The target is a host attachment protein from Aestuariivirga, or possibly one domain of it.

Target sequence: MKRLNHNARVLVTDGGRATVFRNAGQVGQPDLVPLKAYHQDNPPNREQATDKPSRVMESVGSSRSSAEQPDYHQMTEDRFVKGIAADMAKDLTAGEFTDIVVVAPPVAMGVWRKAVAPALARATLGEITKDLTKHTAPAIAEIVVKALEGS

Its binding site spans two helical patches, Leu92 to Ala94 and Pro118 to Ala123, along with neighbouring loop and strand residues.

The starting design is a 90-residue minibinder: DELARILRRVLEKVERIIRKYPENRDEILDEYAIFKIDILREVDDPDEREELLEFFRAIFKALKNEDLSIEEILKEIRRIVSEYLRERRR

Backbone model:
């Protein structure tokens, strides 16, 4: 049976914003307090890409046009989730925590799974494939504890 | 004493990790982090967990210290383990 120990982290994200909670309580009486908040701004495509799609078509010519055009929104979400994974891996290696539960919808969870370093993967007590970003900390704690008890 | 057995296991494992990656502190720290998680999962008692966390923190400081050579780190880790073992006999 997995437990949400004191000082464990709970990451809640939807791929565009994230809150990392710390369990300030003990096992069986969780008390999730927000520790860090992340927010990505999806900047206009003109800042992240080779400008506008029409200019991309003009620059590339006729051979490899719109069918290969990147999804800049997905690329930004990938960087966001990977950045959080890297940041948390540093905290883990520094000894700031030893356990993490990750809460994210399917696409963001997939990016997370590919981004986590081996130590952070080992520290992961559970993954909850849901968007709980609009839930209160007590509601998140209840869901997390129940999910860990079921595993 | 179960905690004394754990401390000796930690010393043996850390020495092995250091010898495996003598020129790569990041790999030492990563493998140490995994080992720490594995050990803490074997210990349910909150007081023993807290004691282990203090011990692991001391080991981490030695591993992270860029002013120490690998041999100096090994010596420091042996000292830390010995000190914790002596404290448990008091």
């Amino acid at each position: 049976m997995k437990r949400l120990n004191h000082n464990a982290r709970v990451l809640v994200t939807d791929g565009g914003r994230a809150t990392v909670f710390r369990n300030a309580g003990q096992v069986g009486q969780p008390d999730l307090v927000p520790l860090k908040a992340y927010h990505q701004d999806n900047p206009p495509n003109r800042e992240q890409a080779t400008d506008k799609p029409s200019r991309v078509m003009e620059s590339v010519g006729s051979s490899r046009s719109s069918a290969e055009q990147p999804d800049y929104h997905q690329m930004t979400e990938d960087r966001f989730v990977k950045g959080i994974a890297a940041d948390m891996a540093k905290d883990l290696t520094a000894g700031e925590f030893t356990d993490i539960v990750v809460v994210a919808p399917p696409v963001a969870m997939g990016v997370w799974r590919k981004a986590v370093a081996p130590a952070l993967a080992r520290a992961t007590l559970g993954e909850i494939t849901k968007d709980l970003t609009k839930h209160t900390a007590p509601a998140i704690a209840e869901i997390v504890v129940k999910a860990l008890e079921g595993s | 004493d179960e905690l004394a057995r754990i401390l000796r296991r930690v010393l043996e494992k850390v020495e092995r990790i250091i010898r495996k990656y003598p020129e790569n502190r990041d790999e030492i720290l990563d493998e140490y982090a995994i080992f720490k998680i594995d050990i803490l999962r074997e210990v349910d008692d909150p007081d023993e967990r807290e004691e282990l966390l203090e011990f692991f923190r001391a080991i981490f400081k030695a591993l992270k210290n860029e002013d120490l050579s690998i041999e100096e780190i090994l010596k420091e880790i042996r000292r830390i383990v010995s000190e914790y073992l002596r404290e448990r006999r008091r």

The binder's second helix lays Ile34, Ile37, Asp38, Leu40 and Arg41 against this site, and its third contributes Phe60. All structures and binding effects here are computed and would need confirming by experiment. Each mutant carries edits to the binder and is compared with the parent, the best design so far.

## Mutant 1

Would Ile37Val make a stronger or a weaker candidate for binding?

Prediction: Weaker, it seems. On the binder's second helix, Ile37 nestles against the target's Leu92, Arg122 and Ala123. Valine, one carbon smaller, loses Leu92. That looser fit may outweigh new hydrogen bonds from binder Lys36 to the target's Leu92 backbone and from binder Arg49 to target Thr98.

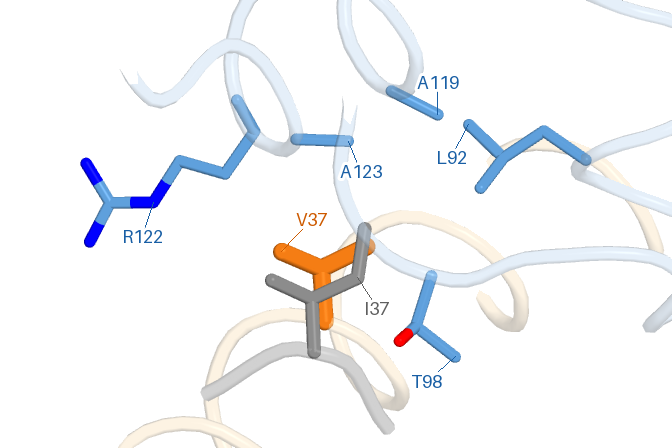
Ile37Val near target Leu92, Arg122 and Ala123, with the old side chain gray, the new one orange and target residues blue. Dashes in these pictures mark polar contacts in a single prediction; some don't hold up in repeat predictions, and the text doesn't count them.

## Mutant 2

Is Asp38Trp with Arg49Gln an upgrade?

Prediction: No, a large downgrade, and the model cannot place the binder reliably. Asp38, on the second helix, forms a salt bridge with the target's Arg122, which bulky, neutral tryptophan cannot replace. Arg49, on the third helix, only grazes the target in this parent, so Trp38 is the likelier cause, though neither edit is tested alone.

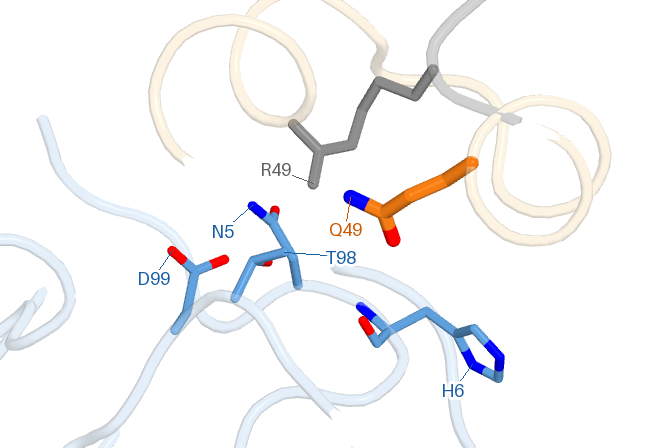
Arg49Gln beside target Asn5, His6, Thr98 and Asp99.

## Mutant 3

Are Leu40Trp, Arg41Lys and Asp44Trp together expected to enhance or reduce affinity?

Prediction: Expected to reduce it sharply, with no dependable binding arrangement. In the parent, Leu40 rests on the target's Thr98, Arg41 hydrogen-bonds to the backbone of target Arg122, and loop residue Asp44 brushes target Arg3. Tryptophan may crowd the interface, and lysine offers less reach and fewer hydrogen-bond donors than arginine, but these effects cannot be separated.

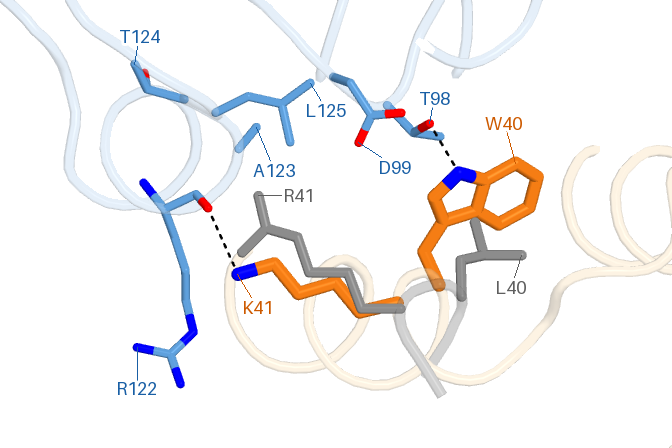
Arg41Lys and Leu40Trp near target Thr98, Asp99 and Arg122 to Leu125.

## Mutant 4

Would Pro46Gln strengthen or weaken the candidate?

Prediction: Strengthen it, apparently. Pro46, early in the third helix, has no lasting contact with the target. Glutamine just reaches the target's Gln26 and Val27, while binder Arg49 gains a hydrogen bond to target Thr98. Removing rigid proline may let the helix settle differently. Gln46 is carried forward.

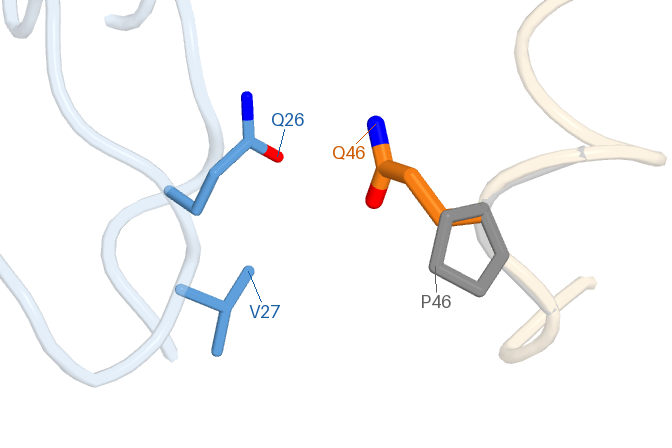
Pro46Gln beside target Gln26 and Val27.

## Mutant 5

Does Asp30Glu count as an upgrade?

Prediction: Yes, an upgrade. Asp30, on the second helix, only skims the target's Thr93 and Ala119. Glutamate packs against Pro118 and Ala119 and hydrogen-bonds to the Ala119 backbone, so its extra methylene seems to supply the needed reach. Binder Ala33 also settles onto target Thr93, although binder Asp44 loses a backbone hydrogen bond with target Arg3. Glu30 joins the parent.

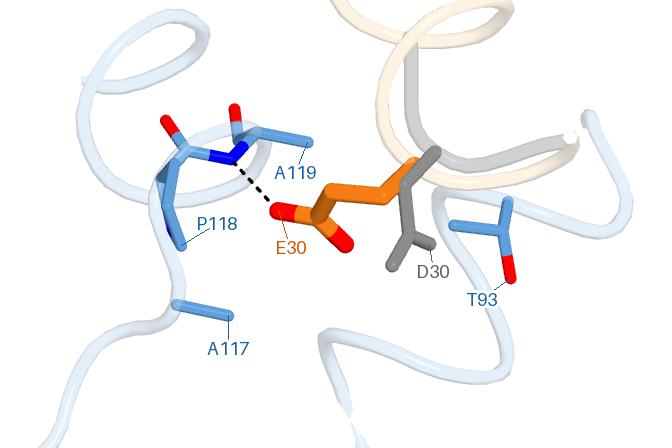
Asp30Glu near target Thr93, Ala117, Pro118 and Ala119.

## Mutant 6

Is Asp44Glu expected to be affinity-enhancing or affinity-reducing?

Prediction: Expected to be neither. Both acids at this loop position make only glancing contact with the target's Arg3, so extra length yields no salt bridge. Binder Ile34 gains packing on target Arg122 without evident benefit, and the parent stays.

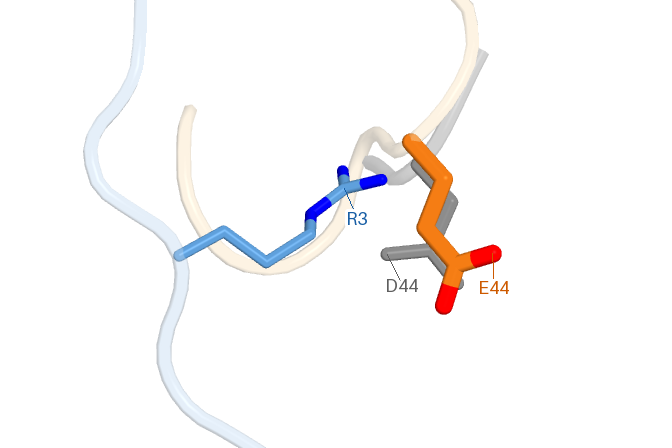
Asp44Glu beside target Arg3.

## Mutant 7

Would Ile37Asp bind more strongly or more weakly in the model?

Prediction: Far more weakly, it seems, and no reliable complex emerges. Ile37 fills a largely nonpolar spot among the target's Leu92, Arg122 and Ala123. Aspartate would give up that packing and bury a charge, a cost that nearby Arg122 apparently cannot repay.

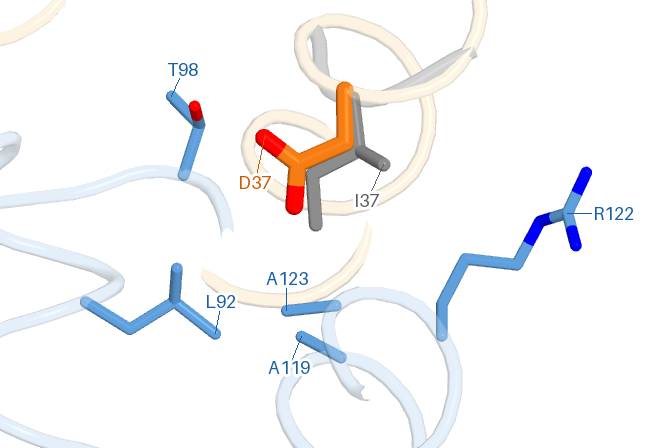
Ile37Asp laid onto the parent's pose, near target Leu92, Arg122 and Ala123.

## Mutant 8

Is Arg49Ala an upgrade?

Prediction: No, a downgrade. In this parent, Arg49 hydrogen-bonds to the target's Thr98 and forms a salt bridge with its Asp99. Alanine can do neither. New contacts from binder Lys36 to target Leu92 and from binder Ile37 to target Thr98 do not appear to compensate.

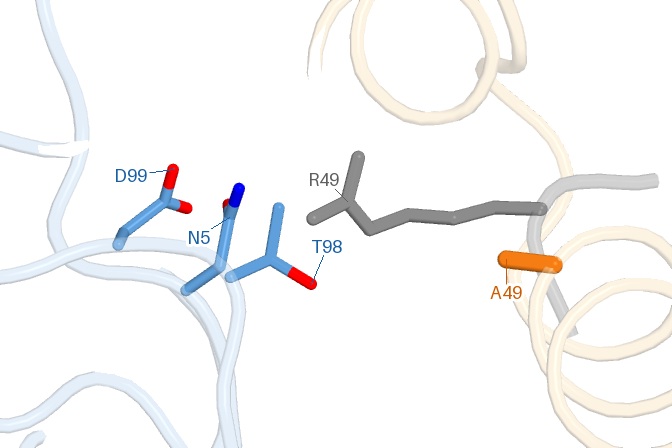
Arg49Ala near target Asn5, Thr98 and Asp99.

## Mutant 9

Should Glu30Asp, Asp44Glu and Leu53Ser together raise or lower the expected affinity?

Prediction: Expected to lower it greatly. Shortening residue 30 forfeits its packing on the target's Pro118 and Ala119 and its backbone hydrogen bond. Glu44 and third-helix Ser53 lose faint contacts with target Arg3 and Thr98, respectively. Gains elsewhere, including a hydrogen bond from binder Gln46 to target Gln26, fall short. Undoing Asp30Glu probably contributes, while serine, a poorer helix former than leucine, may add to the cost.

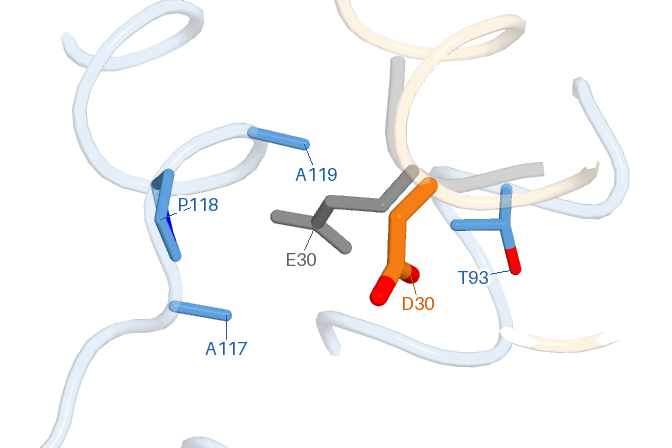
Glu30Asp near target Thr93, Ala117, Pro118 and Ala119.

## Mutant 10

Would Ile37Val, made in the present parent, give a stronger or a weaker candidate?

Prediction: Neither; it seems equivalent. Valine again loses the target's Leu92, and binder Glu30 and Ala33 shed some packing. Meanwhile, binder Lys36 and Arg57 hydrogen-bond to the target backbone at Leu92 and Gly95, and binder Gln46 meets target His6. These changes may cancel, suggesting that valine's cost depends on its surroundings. Ile37 stays.

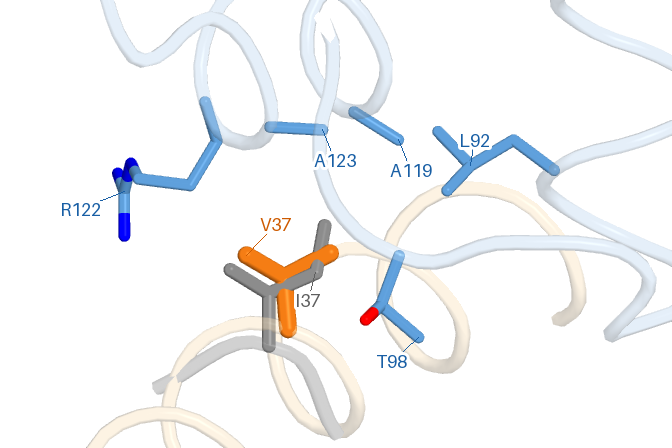
Ile37Val among target Leu92, Thr98, Ala119, Arg122 and Ala123.

## Mutant 11

Does Asp44Thr with Arg49Gln amount to an upgrade?

Prediction: No, a downgrade. Thr44 loses a marginal contact with the target's Arg3, and Gln49, shorter than arginine and uncharged, holds neither Thr98 nor Asp99. Binder Lys36, Ile37 and Arg57 pick up contacts, seemingly to little avail. The resemblance to Arg49Ala points to the lost arginine as the main cause.

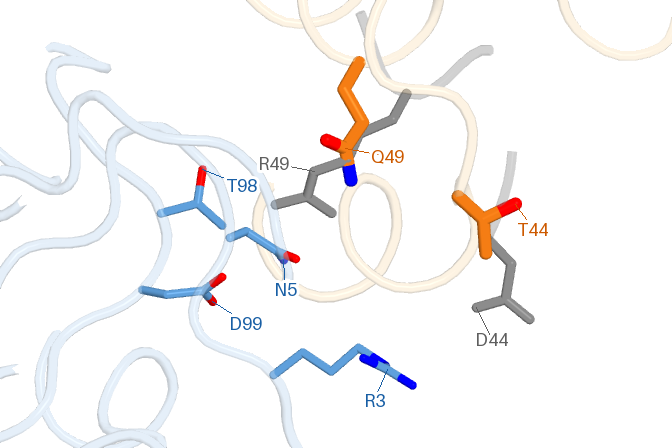
Arg49Gln and Asp44Thr near target Arg3, Asn5, Thr98 and Asp99.

## Mutant 12

Is Asp44Tyr expected to enhance or reduce affinity?

Prediction: Expected to do neither. Tyrosine packs against the target's Arg3, which aspartate hardly reaches, but binder Arg49 now lies near that same positive charge. Repulsion may offset the packing, or this loop may simply matter little. The parent is unchanged.

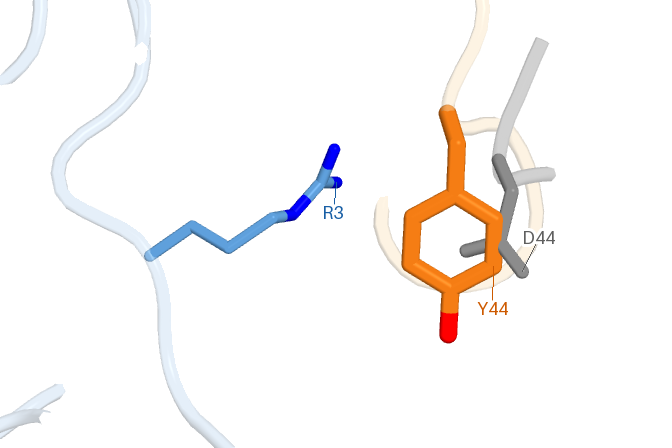
Asp44Tyr beside target Arg3.

## Mutant 13

Would Asp44Glu, Leu53Arg and Arg57Lys together make a stronger or a weaker candidate?

Prediction: Stronger, it seems. On the parent's third helix, Leu53 only grazes the target's Thr98 and Arg57 has no stable partner. Now Arg53 hydrogen-bonds to the backbone of target Gly95 and Glu96, Lys57 forms a salt bridge with Glu96, and both pack against Gly95. Binder Ile34, Lys36 and Ile37 also gain contacts.

Long, positive side chains suit a loop offering backbone carbonyls and an acid. Glu44 makes no steady contact and had no clear effect alone, so the basic pair probably supplies the gain, in unknown shares. All three edits are kept.

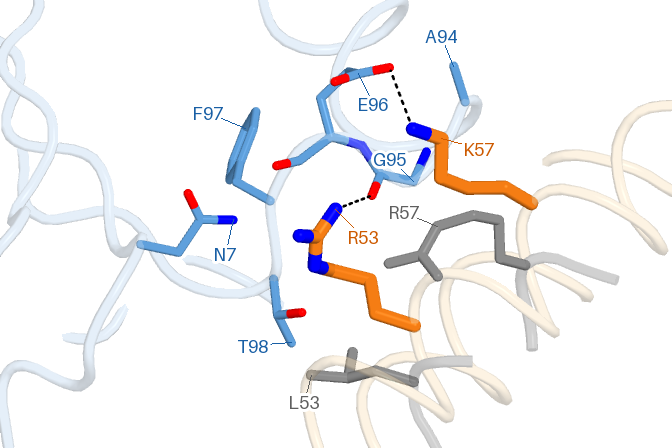
Leu53Arg and Arg57Lys beside target Asn7 and Ala94 to Thr98.

## Mutant 14

Is Asp38Ala with Arg49Ala an upgrade?

Prediction: No, a severe downgrade. Ala38 gives up the salt bridge to the target's Arg122, and Ala49 loses what in this parent is only a light touch on target Asn5. Binder Gln46 and Glu50 also leave target His6, and binder Arg53 loses its hydrogen bond to target Gly95. The broken salt bridge is a plausible driver, but Arg49Ala is unfavorable alone in an earlier parent, so both may contribute.

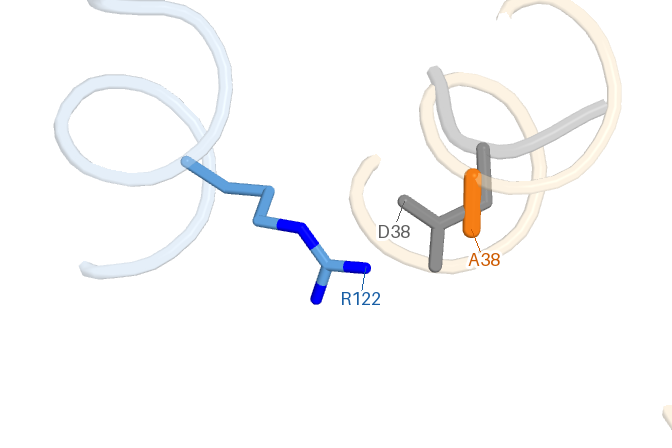
Asp38Ala beside target Arg122.

## Mutant 15

Are Leu40Ile and Glu51Arg together expected to be affinity-enhancing or affinity-reducing?

Prediction: Expected to be enhancing. Ile40 rests on the target's Thr98 just as leucine does, and third-helix residue 51 makes no steady contact before or after, so their own contacts do not explain the gain. A subtle repositioning may: binder Leu29 meets target Thr93, binder Gln46 trades packing on target His6 for packing and a hydrogen bond with Asn5, and binder Ile34 leaves target Arg122. Both edits are kept.

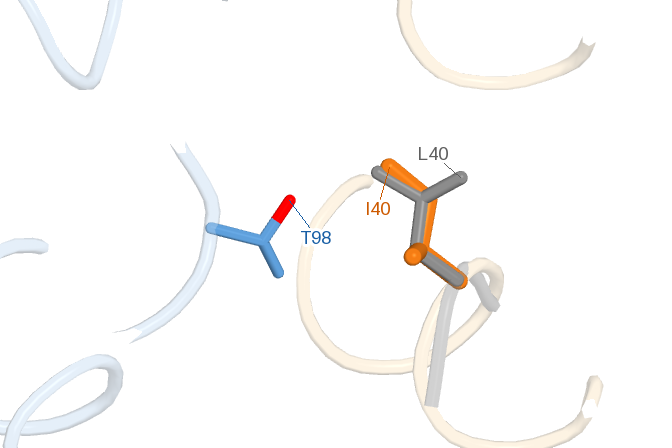
Leu40Ile beside target Thr98.

## What the predictions favor

Mutant 15 is the best design overall, predicted to be far better than the start and to form a confidently modelled interface. It carries Asp30Glu, Leu40Ile, Asp44Glu, Pro46Gln, Glu51Arg, Leu53Arg and Arg57Lys.

Final sequence: DELARILRRVLEKVERIIRKYPENRDEILEEYAIFKIDIIREVEDQDERERLREFFKAIFKALKNEDLSIEEILKEIRRIVSEYLRERRR

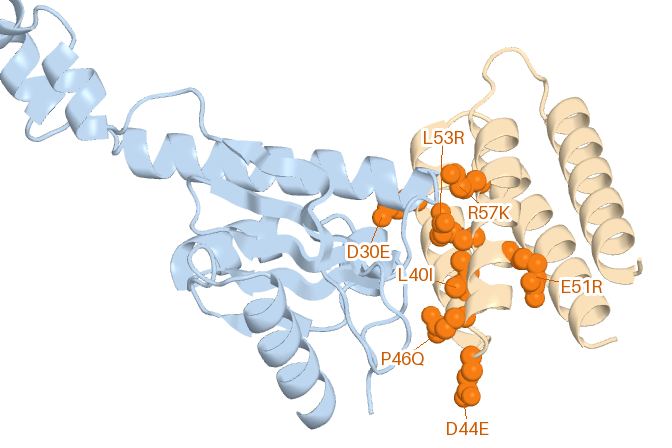
The final complex, with the target pale blue, the binder pale orange and side chains that differ from the start as orange spheres.

The predictions favor a nonpolar centre: binder Ile37 against the target's Leu92, Thr98, Arg122 and Ala123, flanked by Ile34 on Pro118 and Ala119, Ile40 on Thr98, and Phe60 on Thr93 and Ala94.

Around it, they favor polar side chains of suitable length and charge. Binder Glu30 reaches the target's Ala119 backbone, Asp38 pairs with Arg122, and Gln46 meets Asn5 and His6. Binder Arg41 and Arg49 pair with target Asp99, while Arg53 and Lys57 engage the target's Gly95 and Glu96. Binder position 44 looks tolerant, accepting aspartate, glutamate or tyrosine.

The predictions argue against a buried acid at binder position 37, shortening Glu30 or removing Arg49. They also caution against losing the acid at 38 or placing tryptophan at 38 or 40, although those changes are seen only alongside other edits.